# Fitting a helical minibinder to the methyltransferase RsmG

The starting design is a 67-residue minibinder with three helices. Its second helix lies along a largely hydrophobic face of the target, ribosomal RNA small subunit methyltransferase G (RsmG) from Actinomycetes, and its third rests against a nearby loop.

Target sequence: MFEDRLPVIRRYADLLAGPGTQRGLLGPREVERIWDRHLLNCGVLAPAIAARSTVCDVGSGAGLPGIVVAIARPDLRLTLLEPLLRRAEFLSEAVDVLELSNVEVVRSRAEDHSGAYDVVTARAVAPLSRLARVALGLCRPGGSVLAMKGERAAAELDEARPELAKLGVVESAIERLGEGLVPIPTTVVRLVAGEPKRRRPPGQGRNRRGGSGSARGV

Starting binder: MSEKELLEALEELAEKVKKKKKENGNDYPDPVFLFFLQIFIAMLEDKKPNFPEPLEEMYEEFKKLFK

Folding the sequences together gives this model.
Amino acid sequence: MFEDRLPVIRRYADLLAGPGTQRGLLGPREVERIWDRHLLNCGVLAPAIAARSTVCDVGSGAGLPGIVVAIARPDLRLTLLEPLLRRAEFLSEAVDVLELSNVEVVRSRAEDHSGAYDVVTARAVAPLSRLARVALGLCRPGGSVLAMKGERAAAELDEARPELAKLGVVESAIERLGEGLVPIPTTVVRLVAGEPKRRRPPGQGRNRRGGSGSARGV
Amino acid sequence: MSEKELLEALEELAEKVKKKKKENGNDYPDPVFLFFLQIFIAMLEDKKPNFPEPLEEMYEEFKKLFK
């Protein structure tokens, strides 16, 4: 868990700069920004994710933010969701080369995928309401969506509020992750999925969560 | 502080972080903390373009996170 990750980080950067760029997953101008932006700005999501969470990275593309989070957090279980064959092939090759035992790649549209993840991540250009419709369907009740956004995050959140309410979002916030760690913090919209309408399980004496959480530190 | 001095300081901090984890056998330091230290070390060692500035301020924040 706390092993030297630098060889893995360097190798992923090389995969992005070489095959990733050659296959059009990153533009040529993004090669200069692999370290100072793509690695740093995706990496700041890692501390925002609870220990041993299951995470789905929707529209993972070149693996951003999913692979970066997986490298930083070996305790997480990552699913990289990507519908396009060429991109899914790159992700599978990257996972193999980097020997990331905590990552699986699933070639699927998010709408066609089934899951109940603790966290859903996305670095998307799509409007927040459209992303939320897909991503919340992949969250377990009480799970979170972490959507990396730019300067329009607040405006997008305001515009999306009616749709978020229809989708059962119980909390929404704009968070700036990485303040004090990186020069340009990442803006993230955090959405919390609501609980299902069903009752608490009958006959369950004491249904406490996390009562054994003292066993392991991270 | 010069870039050379900063690199040496980051490397020293990263080694302290690794040693403390080994000696205690627990989850301190946070693997995320080590991940960021290693990115900055690589950027300085390899002279990667677009160095984040001010890097010294970021180093000072890292020191606060490591007790």

Binder F35, F36 and I39 form the middle of the interface, among target I9, L40, V44, V68 and their neighbors. Around them, binder K18 and Q38 reach target D4, while binder E45 and D46 pair with target R10.

Every structure and binding outcome here comes from a structure prediction model, with nothing measured. Each variant changes the binder and is compared with the template, the best design so far.

## The central helix and its neighbors

What does Q38H/F40V/E53F do? Binder Q38 hydrogen-bonds to target D4 and the backbone of R5 and L6, F40 rests on target L40, and E53 grazes target P183. The variant scores below the template. The model cannot place it reliably, so lost hydrogen bonds and a smaller side chain at 40 are only suspects.

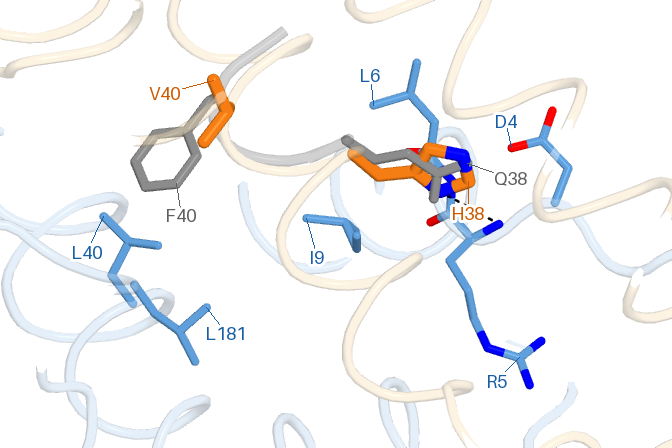
Q38H and F40V near target D4, R5, L6 and L40, with old side chains in gray, new ones in orange and target residues in blue. In every panel, a dashed line is a polar contact in that particular model; the text goes by what most predictions agree on, which may be fewer bonds.

How does F35S/N50K/F62W fare? Binder F35 nestles among target I9, V68, I71 and A72, N50 touches target D36 and bonds to the backbone of target E32, and F62 meets target L181. This combination is predicted to weaken binding greatly, and no dependable pose emerges. Serine probably leaves the hydrophobic pocket empty, though the other changes may contribute.

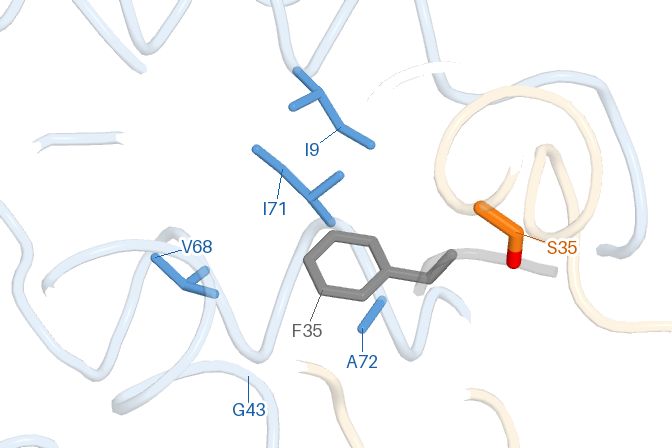
F35S near target I9, V68, I71 and A72, with the variant laid onto the template's pose.

## The third helix and the rim

What about P52K alone, replacing a proline that leans on target P183? It outperforms the template in silico and takes its place. The lysine makes no lasting target contact, but binder F33, M43 and F51 gain target L181, L40 and D36 respectively, while Q38 loses hydrogen bonds. Removing proline may let the start of helix 3 settle differently.

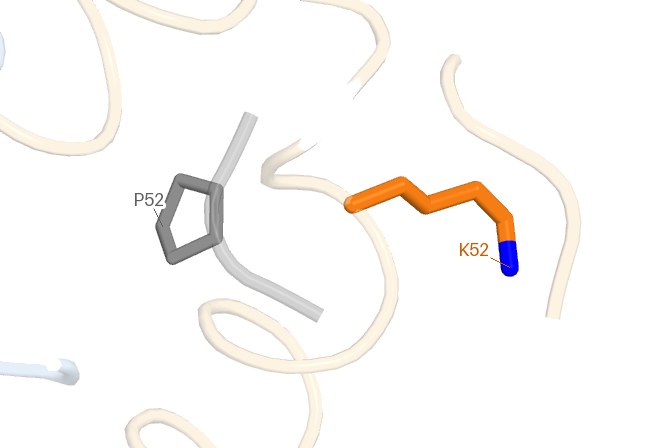
P52K, with the old binder laid onto the new pose and no target residue close enough to draw.

Where does Y28P/F40Y/P54F/M58F lead? Binder Y28 has no steady partner, F40 touches target L40, P54 touches target P183, and M58 spans target L181 to P183. The variant is predicted to strengthen binding, and all four changes join the template. Y40 adds a hydrogen bond to the target's L181 backbone, while F54 covers target G180 through P183 and F58 keeps only L181. Broader coverage of this loop plausibly helps, but no change can be credited alone.

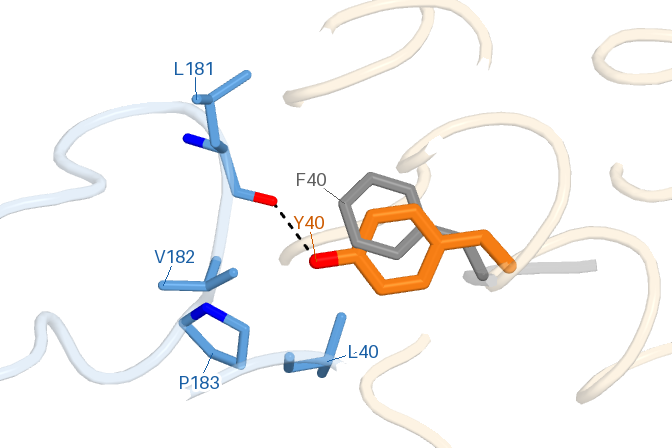
F40Y beside target L40, L181, V182 and P183.

What happens with K22R/P31S/P49T? Of the three old residues, only P31 has a steady partner, target F2. This variant scores above the template and replaces it. R22 just reaches target E3, S31 brushes target A72 and P74, and T49 stays free, while binder P28 gains target R73. Such light contacts do not clearly explain the gain.

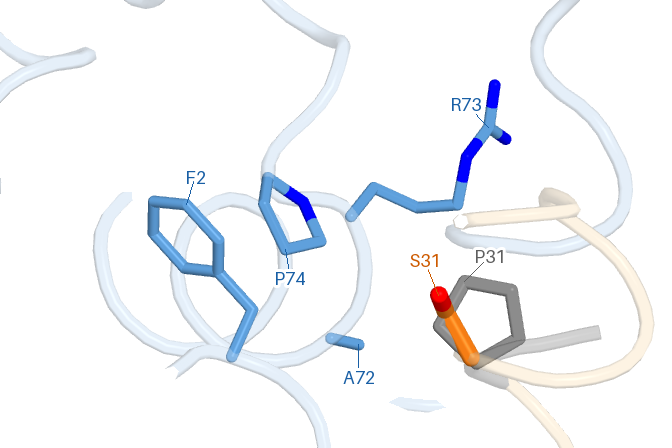
P31S with target F2, A72, R73 and P74.

How does S31N/L34H/F54I compare? Binder S31 skims target A72 and P74, L34 skims target E3, and F54 lies across the target's G180–P183 loop. The variant underperforms badly in silico. N31 behaves like serine and H34 loses touch, while I54 holds only target P183. Reduced loop coverage is a likely cost, and binder K18 also loses its salt bridge to target D4.

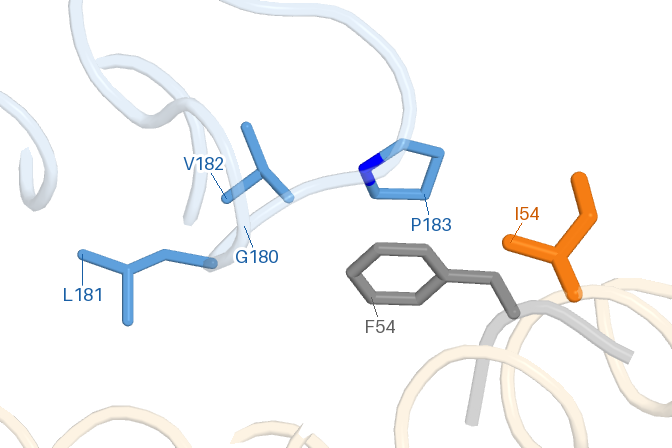
F54I against target G180, L181, V182 and P183.

What is the effect of P28T/V32E/L34F/K48I? Binder P28 meets target R73, V32 fits against target A46, P47 and R73, L34 grazes target E3, and K48 has no regular partner. Binding is predicted to weaken sharply. Without a trustworthy pose the cause is uncertain, but glutamate at 32 would put charge against a partly nonpolar patch.

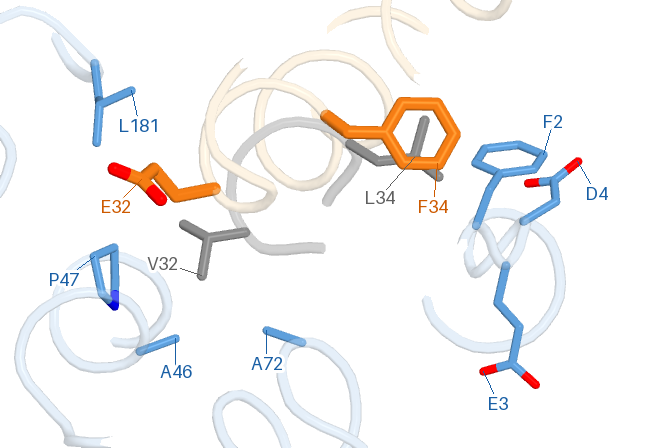
V32E and L34F near target F2, E3, A46 and P47.

Does K48N, at that same unengaged lysine, matter alone? It scores about level with the template and is not kept. The asparagine only brushes target W35, suggesting that this loop position contributes little.

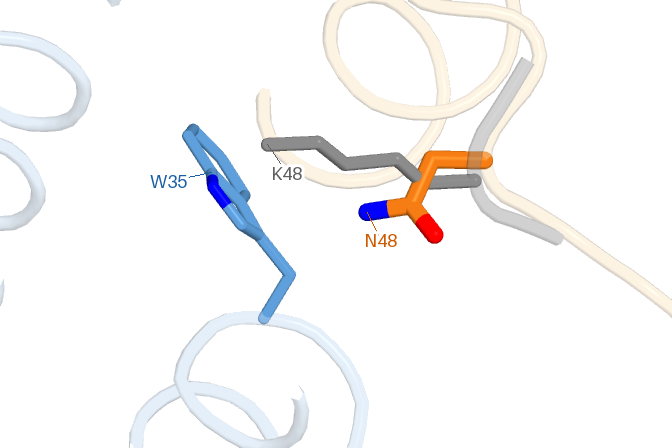
K48N beside target W35.

## Around the hydrophobic center

What follows from Y40F/A42I/F51M? Binder Y40 touches target L40 and bonds to the L181 backbone, A42 meets target W35, and F51 meets target P183. Predicted binding is essentially unchanged, so the template stays. F40 gives up the hydrogen bond, I42 adds target R10, and M51 retains P183. Binder K18 and Q38 also lose their bonds to target D4. These polar links may be dispensable, or the added packing may offset their loss.

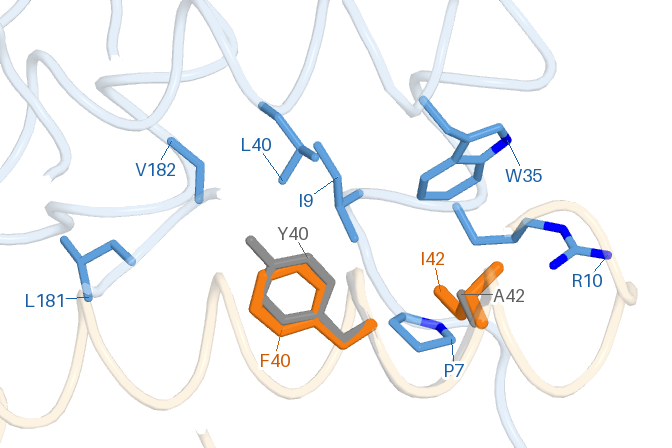
A42I and Y40F with target R10, W35, L40 and L181.

And F35Y/Y40A/A42L/F54Q? Binder F35 fills the pocket at target I9 and V68, Y40 links target L40 and L181, A42 touches target W35, and F54 covers the target loop. The variant scores far below the template. Y35 adds a bond to the target's L39 backbone and L42 reaches target L6, I9 and R10, but A40 loses contact and Q54 hardly reaches target P183. Removing two aromatic rings probably outweighs the additions.

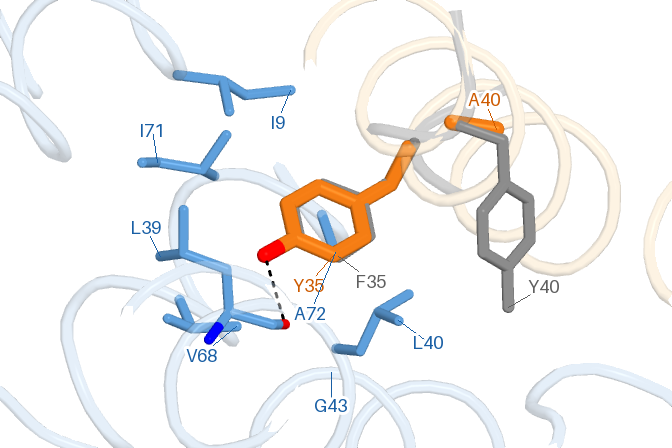
F35Y and Y40A with target I9, L39, L40 and V68.

What does F62L do to a position that rests on target L181? It performs much like the template in silico and is not carried forward. Leucine loses the contact, while binder F33 picks it up. With binder F54 and F58 also on that residue, the ring at 62 appears redundant.

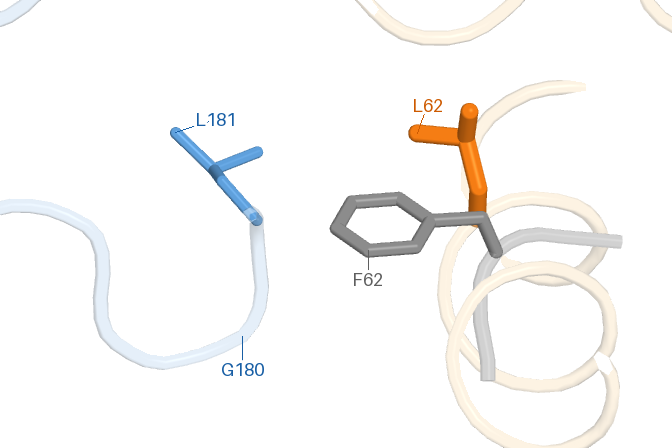
F62L near target G180 and L181.

How does the interface respond to I41K/A42P/D46H? Binder I41 grazes target L6, A42 sits on target W35, and D46 forms a salt bridge with target R10. The variant is predicted to weaken binding substantially. K41 and H46 have no steady partners, and P42 makes only glancing contact. Proline likely distorts helix 2, compounding the lost charge pair.

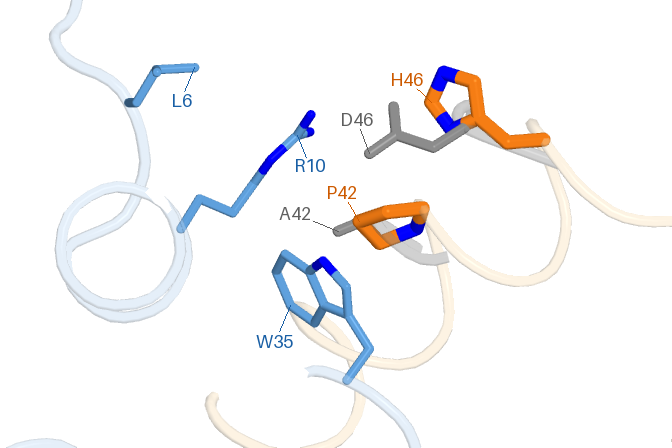
A42P and D46H near target L6, R10 and W35.

What comes of V32G/F36N/Y40H/F51M? Binder V32 touches target A46, P47 and R73, and F36 reaches target L40, G43, V44, L181 and V182. Binder Y40 links target L40 and L181, and F51 meets target P183. The result scores well below the template. H40 and M51 preserve their contacts, but G32 just skims target P47, and N36 retains only target L40, with a new backbone hydrogen bond. Lost hydrophobic packing at 32 and 36 is the likelier cause.

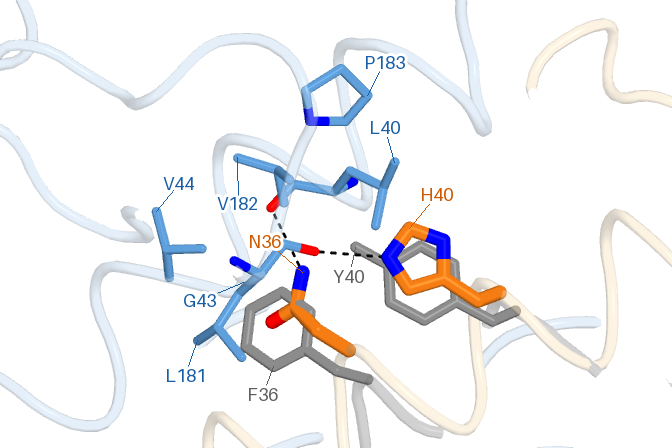
F36N and Y40H with target L40, V44, L181 and V182.

## The polar edge

What about Q38E/E45D/K48R/F54H? Binder Q38 bonds to target D4, R5 and L6, E45 pairs with target R10, K48 is free, and F54 covers the target loop. In silico, the variant underperforms by a wide margin. E38, D45 and R48 form salt bridges with target R5, R10 and D14 respectively. However, E38 also sits near the like charge of target D4, H54 leaves the loop, and binder D46 loses target R10. Repulsion and lost packing may both count.

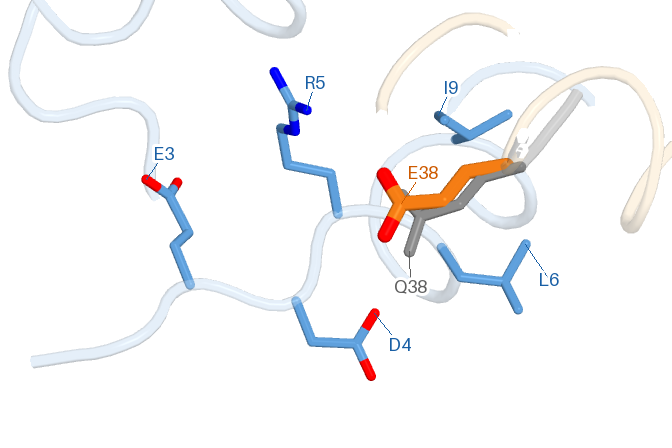
Q38E among target E3, D4, R5 and L6.

How does N26G/Q38Y/F51Y turn out? Binder N26 brushes target F2, Q38 bonds to target D4 and the adjoining backbone, and F51 touches target P183. It scores far below the template. Y38 lies against target F2, R5 and L6 without those hydrogen bonds, while G26 and Y51 lose their partners. The ring may fit this polar site poorly, though its effect is not isolated.

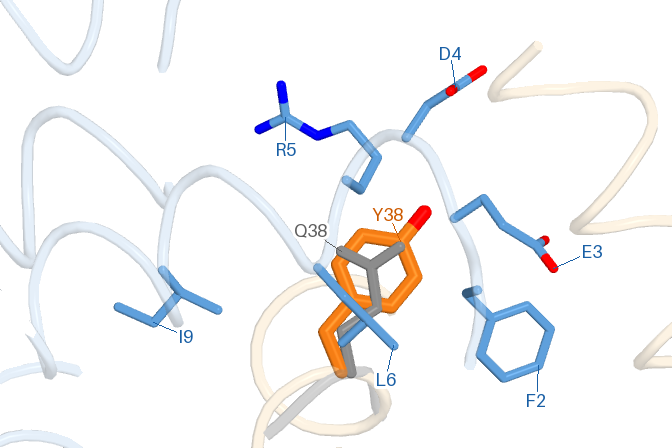
Q38Y near target F2, D4, R5 and L6.

## Along the second helix

What does L34A/F35I/I39V/E45L bring? Binder L34 grazes target E3, F35 occupies its pocket, I39 touches target I9, W35, L39 and L40, and E45 pairs with target R10. A large weakening of binding is predicted, with no reliable placement. Shrinking two central side chains and removing a charge could each be responsible.

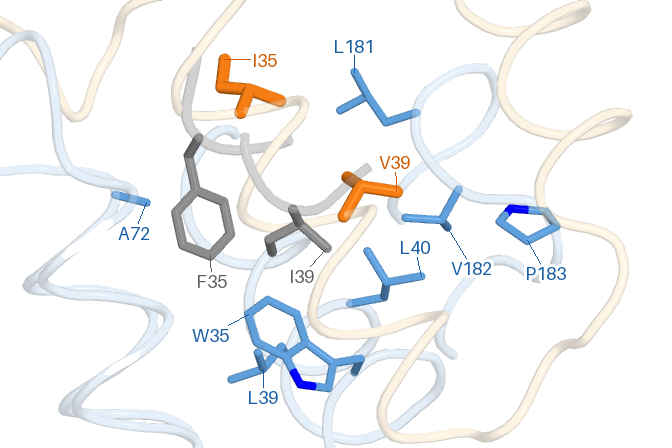
F35I and I39V near target W35, L39, L40 and A72, with the variant laid onto the template's pose.

How does V32L/F36V/F54V perform? Binder V32 meets target A46, P47 and R73, F36 bridges target L40 and V44 to the G180–P183 loop, and F54 covers that loop. It underperforms heavily in silico. L32 shifts to target P47 and L181, V36 keeps only target L40, and V54 only target P183. Valine seems too short to replace these rings.

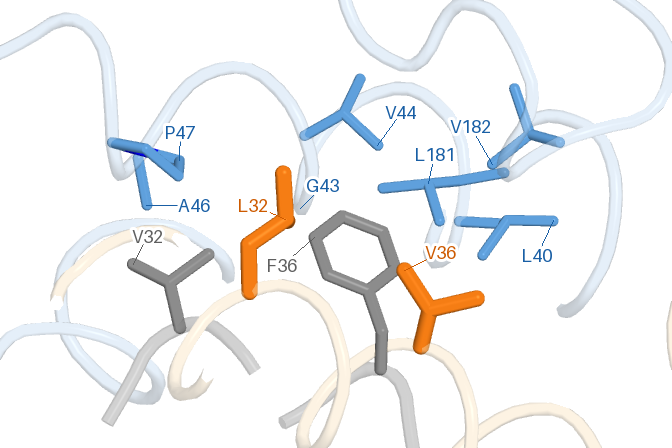
V32L and F36V with target L40, V44, P47 and L181.

## What this target asks of a binder

The best design carries K22R/Y28P/P31S/F40Y/P49T/P52K/P54F/M58F. It scores far above the starting design, with a confidently predicted interface.

Its sequence: MSEKELLEALEELAEKVKKKKRENGNDPPDSVFLFFLQIYIAMLEDKKTNFKEFLEEFYEEFKKLFK

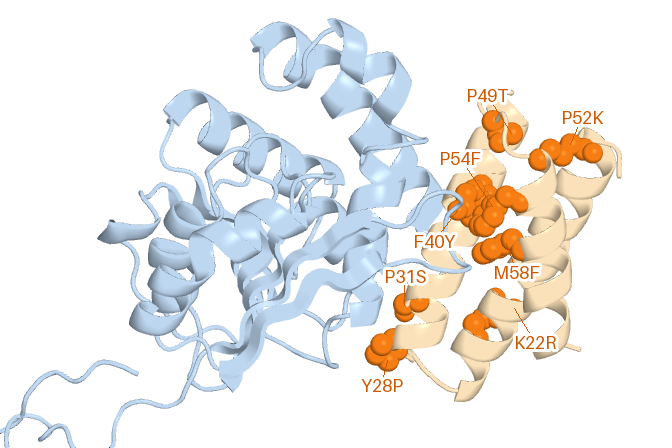
The whole complex, with the target in pale blue, the binder in pale orange and side chains that differ from the start as orange spheres.

The predictions favor a hydrophobic center on helix 2: F35 in the pocket formed by target I9, V68, I71 and A72, F36 against target L40 and V44, and I39 beside target W35. They also favor a compact V32, phenylalanine or tyrosine at 40, and F54 across the target's G180–P183 loop. At the edge, they favor neutral, hydrogen-bonding Q38 near target D4, with acidic E45 and D46 facing target R10. Binder positions 48 and 62 tolerate asparagine and leucine respectively.

Most of these preferences are inferred from changes made together. With that caveat, the predictions argue against smaller or polar replacements for the rings at 35, 36 and 54, a small side chain at 40, negative charge beside target D4, and proline within the central helix or at 52.